# Recognition of a Brevundimonas DUF4160 protein by a nanobody

The surface that this nanobody covered on its target, a DUF4160 domain-containing protein from Brevundimonas, combined one face of a helix with a strand and loops near the amino terminus. All structures and outcomes described here were computed, and none was tested by experiment.

Target sequence: MPTILQIGPYRFFFYSHEPNEPPHIHVASGRATAKVWTGTVSLARSKGFPAHELGAIIRLVRSNRELFLEAWHDHFGASPNI

Starting nanobody sequence: QVQLQESGGGLVQPGGSLRLSCAASGSIFSIFSMGWYRQAPGKQREQVATILSSGRTAYADSVKGRFTISRDNAKNTVYLQMNSLKPEDTAVYYCNAVLRRSGGELTDSWGQGTQVTVSS

This is the structural model for those sequences.
Amino acid sequence: MPTILQIGPYRFFFYSHEPNEPPHIHVASGRATAKVWTGTVSLARSKGFPAHELGAIIRLVRSNRELFLEAWHDHFGASPNI
Amino acid sequence: QVQLQESGGGLVQPGGSLRLSCAASGSIFSIFSMGWYRQAPGKQREQVATILSSGRTAYADSVKGRFTISRDNAKNTVYLQMNSLKPEDTAVYYCNAVLRRSGGELTDSWGQGTQVTVSS
């Protein structure tokens, strides 16, 4: 999965195929993973991250919300006529 | 099917500047985003800057205010202007393009890398 944004140890990416879901971003650091809804900036699920890293991840998603939403729409809205 | 060619690396003193270039060729209409990564010996590769097709940019905290990514669409070239260089910026810099293929699959294309050395 290509990286959309990397900040410190955190890699933010989409899976190539995420049909029929609200905008979200996946986060990886080593073996740890998380999924964050970018519209509401809320955690969908997590594995392997301690609580303080999840707090940092949410703040990073909030700070880059528009970038992730634009990237999501560009990728999953491949046929937009706006 | 996109080829990336970096240029502009070299040796520079602390506080100096360099401008990296990455020329894209081939199926350039498939480019979803472009960016610069760097890797120093013994360290993991890190993203330095990215630019979306929309023109929106993002930077690593360590380079904010010093580095600027930009794109010249007429030349299909992305630049990284690096100012106020520090020894910690020493690395091989790689151009990356994220490509969207006709089936919606996202894939990477990478340049060969250009060395940047910041030393007195």
């Amino acid at each position: 999965m290509p990286t959309i944004l990397q900040i410190g140890p955190y890699r933010f990416f989409f899976y190539s195929h995420e049909p029929n879901e609200p905008p979200h971003i996946h986060v990886a650091s080593g073996r740890a993973t998380a999924k964050v809804w970018t519209g509401t900036v809320s955690l969908a699920r997590s594995k392997g991250f301690p609580a303080h890293e999840l707090g940092a991840i949410i703040r990073l998603v909030r700070s880059n919300r528009e970038l992730f939403l634009e990237a999501w729409h560009d990728h999953f809205g491949a046929s937009p006529n706006i | 099917q996109v080829q990336l060619q970096e240029s502009g690396g070299g040796l520079v003193q602390p506080g100096g500047s360099l401008r990296l270039s990455c020329a894209a060729s081939g199926s350039i209409f498939s480019i979803f985003s472009m960016g610069w990564y760097r890797q120093a010996p013994g360290k993991q590769r890190e993203q330095v800057a990215t630019i979306l097709s929309s023109g929106r940019t993002a930077y690593a905290d360590s380079v904010k205010g010093r580095f600027t990514i930009s794109r010249d669409n007429a030349k299909n070239t992305v630049y990284l202007q690096m100012n106020s260089l520090k020894p910690e910026d020493t690395a091989v810099y790689y151009c990356n393009a994220v490509l969207r293929r006709s089936g919606g699959e996202l894939t990477d294309s990478w340049g060969q890398g250009t060395q940047v050395t910041v030393s007195s």

Residues were numbered sequentially along each chain, without an antibody numbering scheme. The nanobody's CDR1 and CDR2 loops faced the target's helix, from Leu67 to His75. CDR3 reached the target's Pro2, Ser16 and the end of that helix, while the framework met Leu5 and Gln6 on the strand. Each round made one mutation in the template, the best nanobody up to that point.

1. Aspartate 108, which lay in CDR3 against the target's Pro2, was changed to arginine. The variant was predicted to perform far worse than the template. It could not be placed reliably on the target, so the cause was uncertain, though a long, positive side chain may have been unwelcome beside the target's amino terminus.

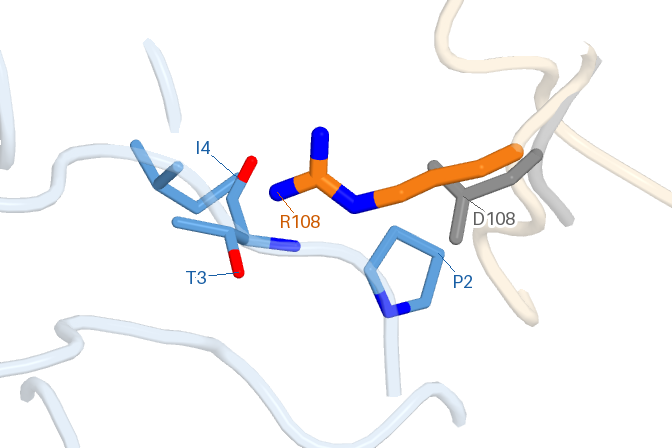
Aspartate 108 to arginine, laid onto the template's pose near Pro2, Thr3 and Ile4, with the old side chain gray, the new one orange and target residues blue. Throughout, dashed lines are the polar contacts of just the one model drawn; some don't hold up in repeat predictions, and the text doesn't count them.

2. The same aspartate, next to the target's Pro2, was changed to isoleucine. The model made this a much looser partner and found no dependable binding mode. A hydrophobic group might have seemed a natural neighbor for proline, but the aspartate's charge or compact shape apparently mattered more.

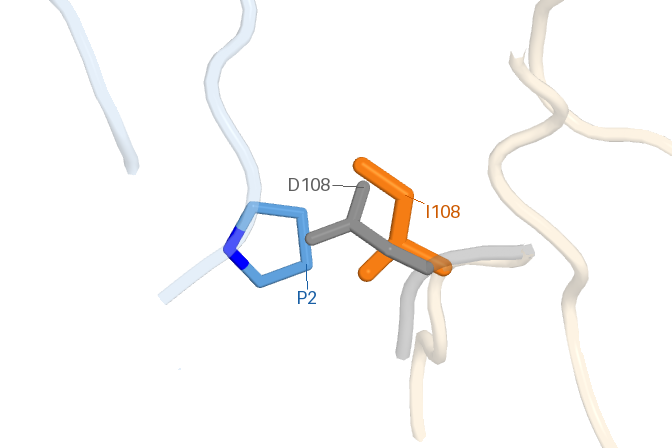
Aspartate 108 to isoleucine, overlaid on the template's pose beside the target's Pro2.

3. Serine 54 in CDR2, hydrogen-bonded to the target's Glu70, was changed to asparagine. The computed effect on binding was strongly destabilizing, and the docking became uncertain. Asparagine can also donate hydrogen bonds, but its longer reach may have been a poor match for the carboxylate.

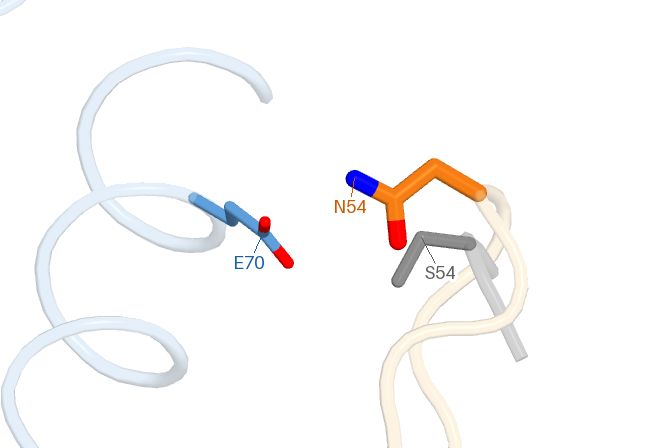
Serine 54 to asparagine, with the target's Glu70.

4. Threonine 57 in CDR2, which only grazed the target's Leu67, was changed to aspartate. The variant was expected to bind more strongly and became the template. The aspartate made equally marginal contact with Leu67, so direct contacts did not explain the gain.

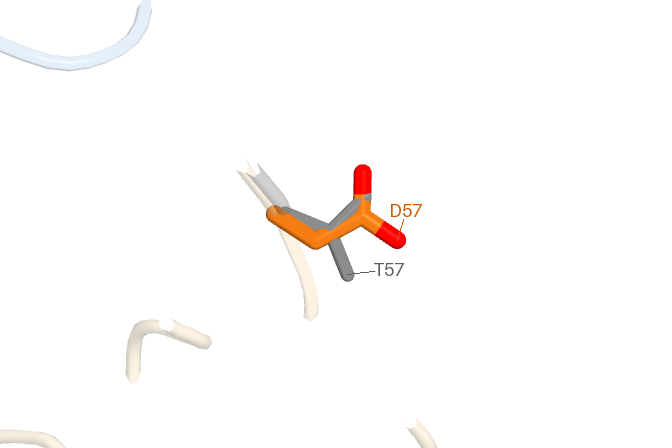
Threonine 57 to aspartate, with no target residue near enough to be drawn.

5. Phenylalanine 32 in CDR1, which rested against the target's Ile4, Ala71, Asp74 and His75, was changed to tyrosine. In the prediction, the nanobody held the target far less firmly and had no well-defined position. The added hydroxyl probably brought too much length or polarity to a partly nonpolar site.

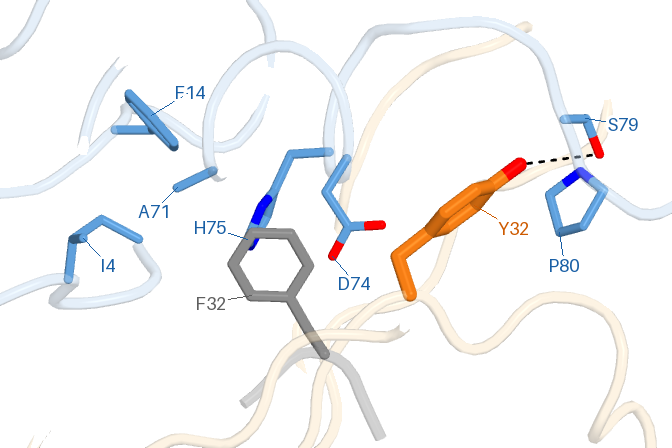
Phenylalanine 32 to tyrosine, among the target's Ile4, Phe14, Ala71, Asp74 and His75.

6. Arginine 100 in CDR3 was changed to tyrosine. In this template it formed a salt bridge with the target's Asp74, hydrogen-bonded to that residue's backbone and leaned on His75. The mutation made the modelled interaction much weaker, leaving no credible arrangement of the complex. A rigid ring may have fitted poorly where a flexible chain had lain.

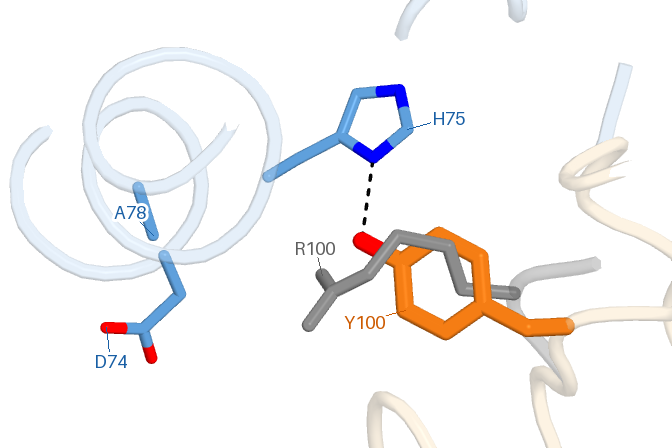
Arginine 100 to tyrosine, near the target's Asp74, His75 and Ala78.

7. Serine 53 in CDR2, which in this template only brushed the target's Asp74, was changed to glutamine. Predicted performance was about level with the template, which was retained. The glutamine found no lasting contact, while the nanobody's Leu52 gained one with the target's Glu70. Position 53 seemed to contribute little.

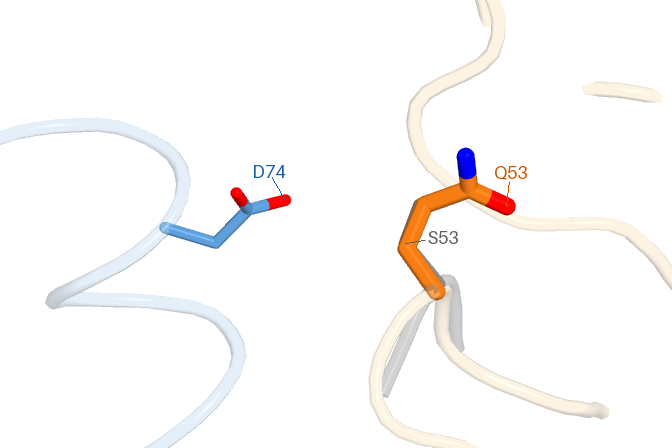
Serine 53 to glutamine, with the target's Asp74.

8. Arginine 56 in CDR2, which lay across the target's Glu66, Leu67 and Glu70 and formed a salt bridge with Glu70, was changed to threonine. The result was modelled as a far looser partner. Threonine still touched Leu67 and hydrogen-bonded to Glu70, but the salt bridge and the Glu66 contact were gone. This acidic stretch of helix probably favored a long, positive side chain.

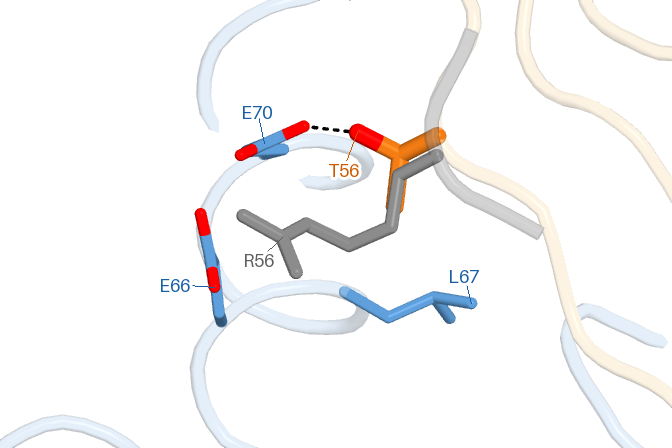
Arginine 56 to threonine, facing the target's Glu66, Leu67 and Glu70.

9. Serine 54, the hydrogen-bond partner of the target's Glu70, was changed to threonine. The mutation was computed to stabilize binding and was carried forward. Threonine kept the bond and added packing against the target's Asp74. Unlike asparagine, it offered a hydroxyl at the same reach as serine, and its methyl group likely improved the fit.

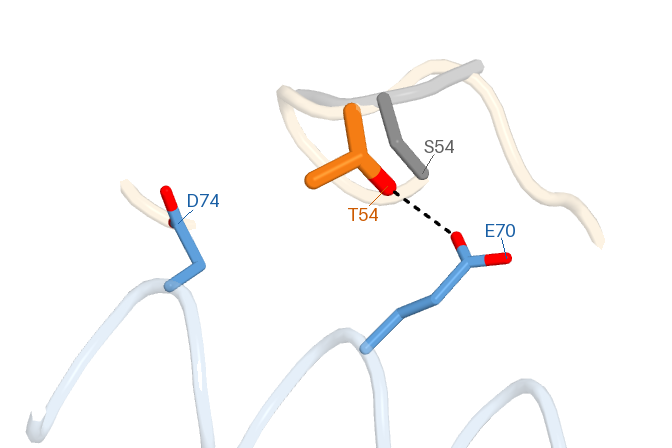
Serine 54 to threonine, with the target's Glu70 and Asp74.

10. Alanine 58 in CDR2, in faint contact with the target's Leu5 and Leu67, was changed to leucine. Much weaker binding was expected of this variant. Yet the new side chain packed against both leucines, and the nanobody's Gln47 gained a hydrogen bond to the backbone of the target's Ile4. These gains did not account for the result, although the added bulk may have strained the fit.

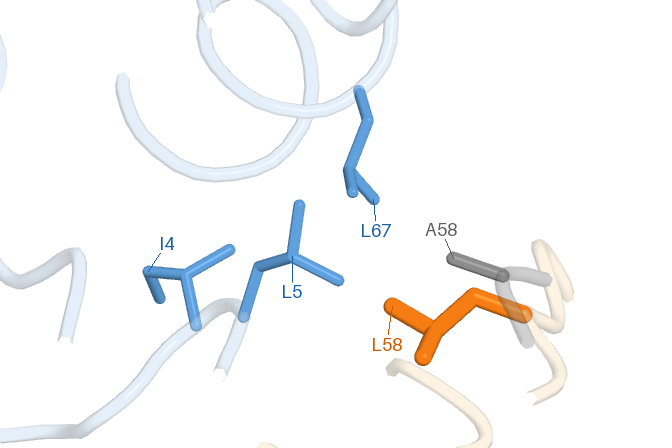
Alanine 58 to leucine, near the target's Ile4, Leu5 and Leu67.

11. Phenylalanine 32, set against the target's Ile4, Ala71, Asp74 and His75, was changed to leucine. The nanobody was predicted to hold the target more firmly, and this variant became the template. Leucine packed only against Asp74, and the nanobody's Arg100 lost its salt bridge, but its Leu106 now pressed on the target's Phe14 and Ser16. A smaller nonpolar side chain may have let CDR3 settle closer.

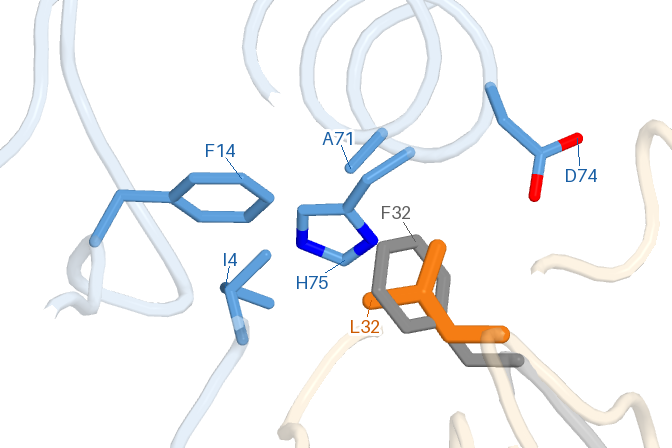
Phenylalanine 32 to leucine, among the target's Ile4, Phe14, Ala71, Asp74 and His75.

12. Leucine 106 in CDR3 was changed to threonine. It had nestled among the target's Pro2, Phe14, Ser16 and His75, with a backbone hydrogen bond to Ser16. The computed interaction became much weaker. Threonine kept only the His75 contact and lost the backbone bond, suggesting that it was too short and polar to anchor the loop.

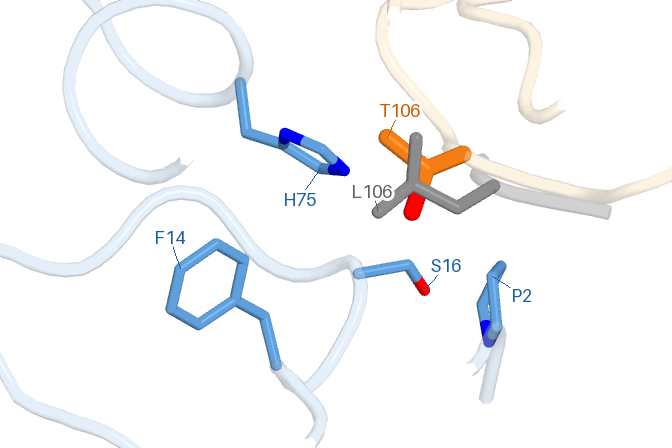
Leucine 106 to threonine, with the target's Pro2, Phe14, Ser16 and His75.

13. Arginine 100, still bonded to the backbone of the target's Asp74 and resting on His75, was changed to threonine. The variant performed about as well as the template in the prediction and was not adopted. Threonine hydrogen-bonded to His75, and the nanobody's Leu106 gained contact with the target's Met1, perhaps offsetting the losses. Positive charge seemed dispensable here, at least in a template already lacking the salt bridge.

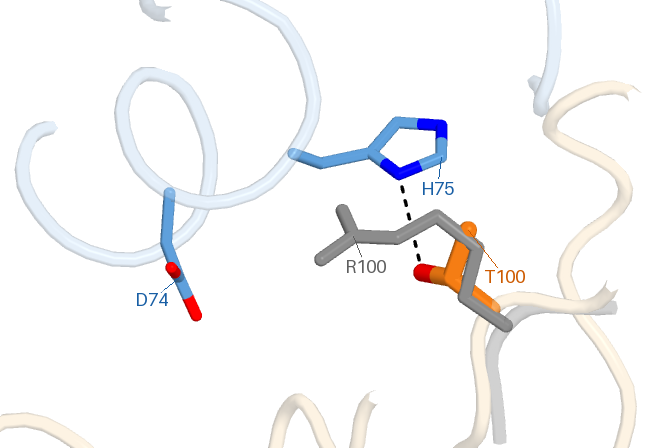
Arginine 100 to threonine, beside the target's Asp74 and His75.

14. Aspartate 108, still against the target's Pro2, was changed to tyrosine. The model gave a much looser partner with no trustworthy placement. Like arginine and isoleucine, tyrosine added bulk and removed the negative charge, and either change could have been responsible.

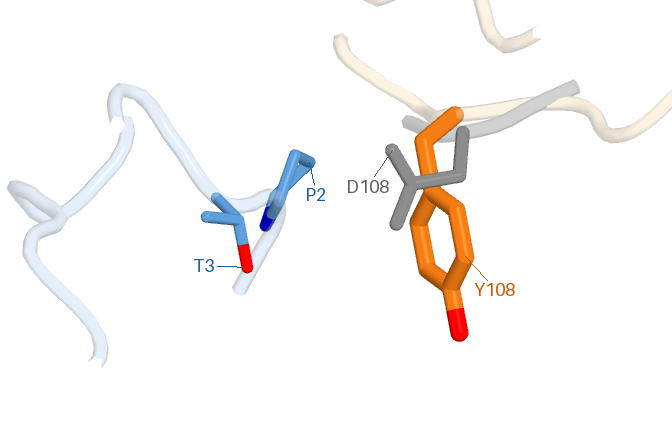
Aspartate 108 to tyrosine, overlaid on the template's pose near the target's Pro2 and Thr3.

15. Leucine 52 in CDR2, which covered the target's Leu67, Glu70 and Ala71, was changed to aspartate. The predicted effect was severely destabilizing, and no convincing complex emerged. The mutation probably sacrificed hydrophobic packing while putting a negative charge next to Glu70.

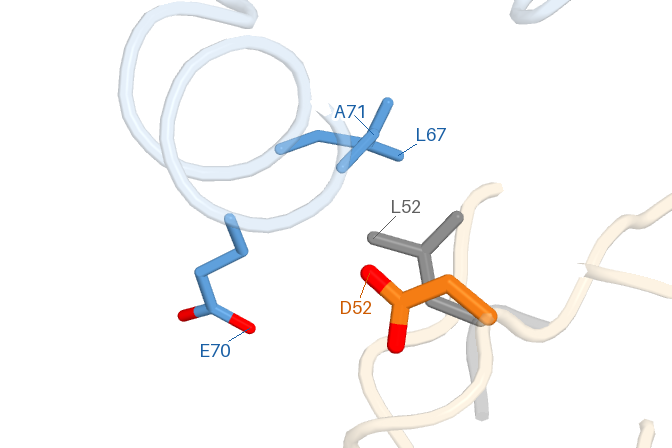
Leucine 52 to aspartate, laid onto the template's pose against the target's Leu67, Glu70 and Ala71.

16. Leucine 32, in contact with the target's Asp74, was changed to asparagine. The variant was expected to bind far more weakly. Asparagine kept that contact and hydrogen-bonded to His75, but the nanobody's Arg45 lost its backbone bond to the target's Gln6, and its Thr54 no longer packed on Asp74. Since asparagine is close to leucine in size, polarity was the likelier cause, consistent with the tyrosine result.

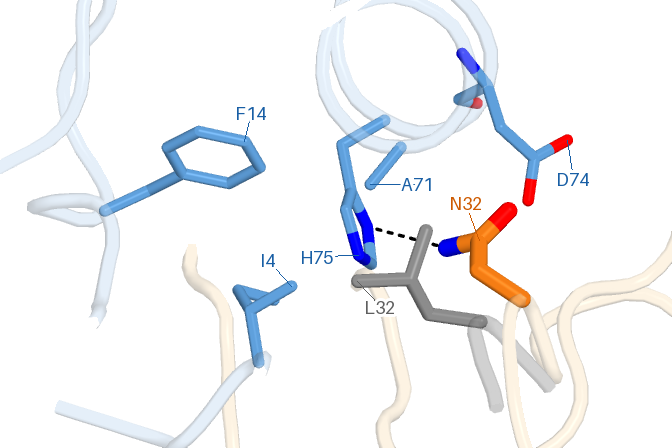
Leucine 32 to asparagine, among the target's Ile4, Phe14, Ala71, Asp74 and His75.

17. Glycine 104 in CDR3, which skimmed the target's Ser16 and His75, was changed to leucine. The modelled nanobody held the target less firmly. Leucine reached Pro19 and Phe76 and made a backbone hydrogen bond to His75, but framework contacts with the target shifted: Arg45 lost its bond to Gln6, and Gln47 moved its packing from Leu5 to Gln6. The local gain may have displaced the rest of the interface.

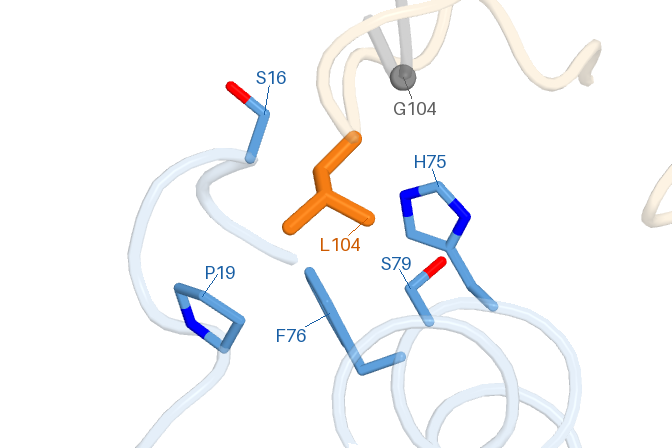
Glycine 104 to leucine, near the target's Ser16, Pro19, His75 and Phe76.

The best design was the template established in round 11, combining threonine 57 to aspartate, serine 54 to threonine and phenylalanine 32 to leucine. It was predicted to bind far better than the starting nanobody, with a confidently modelled interface.

Final nanobody sequence: QVQLQESGGGLVQPGGSLRLSCAASGSIFSILSMGWYRQAPGKQREQVATILSTGRDAYADSVKGRFTISRDNAKNTVYLQMNSLKPEDTAVYYCNAVLRRSGGELTDSWGQGTQVTVSS

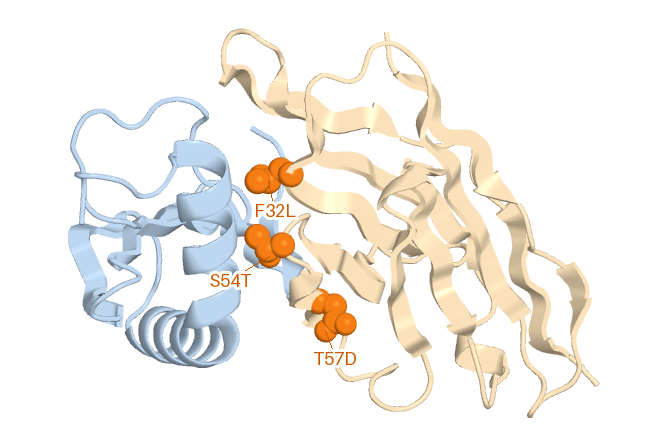
The final complex, with the target pale blue, the nanobody pale orange and the side chains that differ from the start as orange spheres.

Along the target's helix, the predictions favored a nonpolar Leu52 over Leu67 and Ala71, a long, positive Arg56 at Glu66 and Glu70, and a short hydroxyl side chain at nanobody position 54, preferably threonine, bonded to Glu70. Position 32, beside the target's Asp74, did best with a moderately sized, nonpolar leucine. In CDR3, they favored hydrophobic Leu106 among the target's Pro2, Phe14, Ser16 and His75, and Asp108 beside Pro2. The framework's Arg45 and Gln47 added hydrogen bonds to the target's Gln6, though neither was mutated. Aspartate was preferred at position 57 for unclear reasons, while position 53 tolerated glutamine and position 100 tolerated threonine.

The predictions disfavored polar replacements at nanobody positions 32, 52 and 106, asparagine at 54, threonine at 56, tyrosine at 100 and every substitute tried at 108. They also disfavored enlarging Ala58 or Gly104 to leucine, where additional contacts came with weaker computed binding.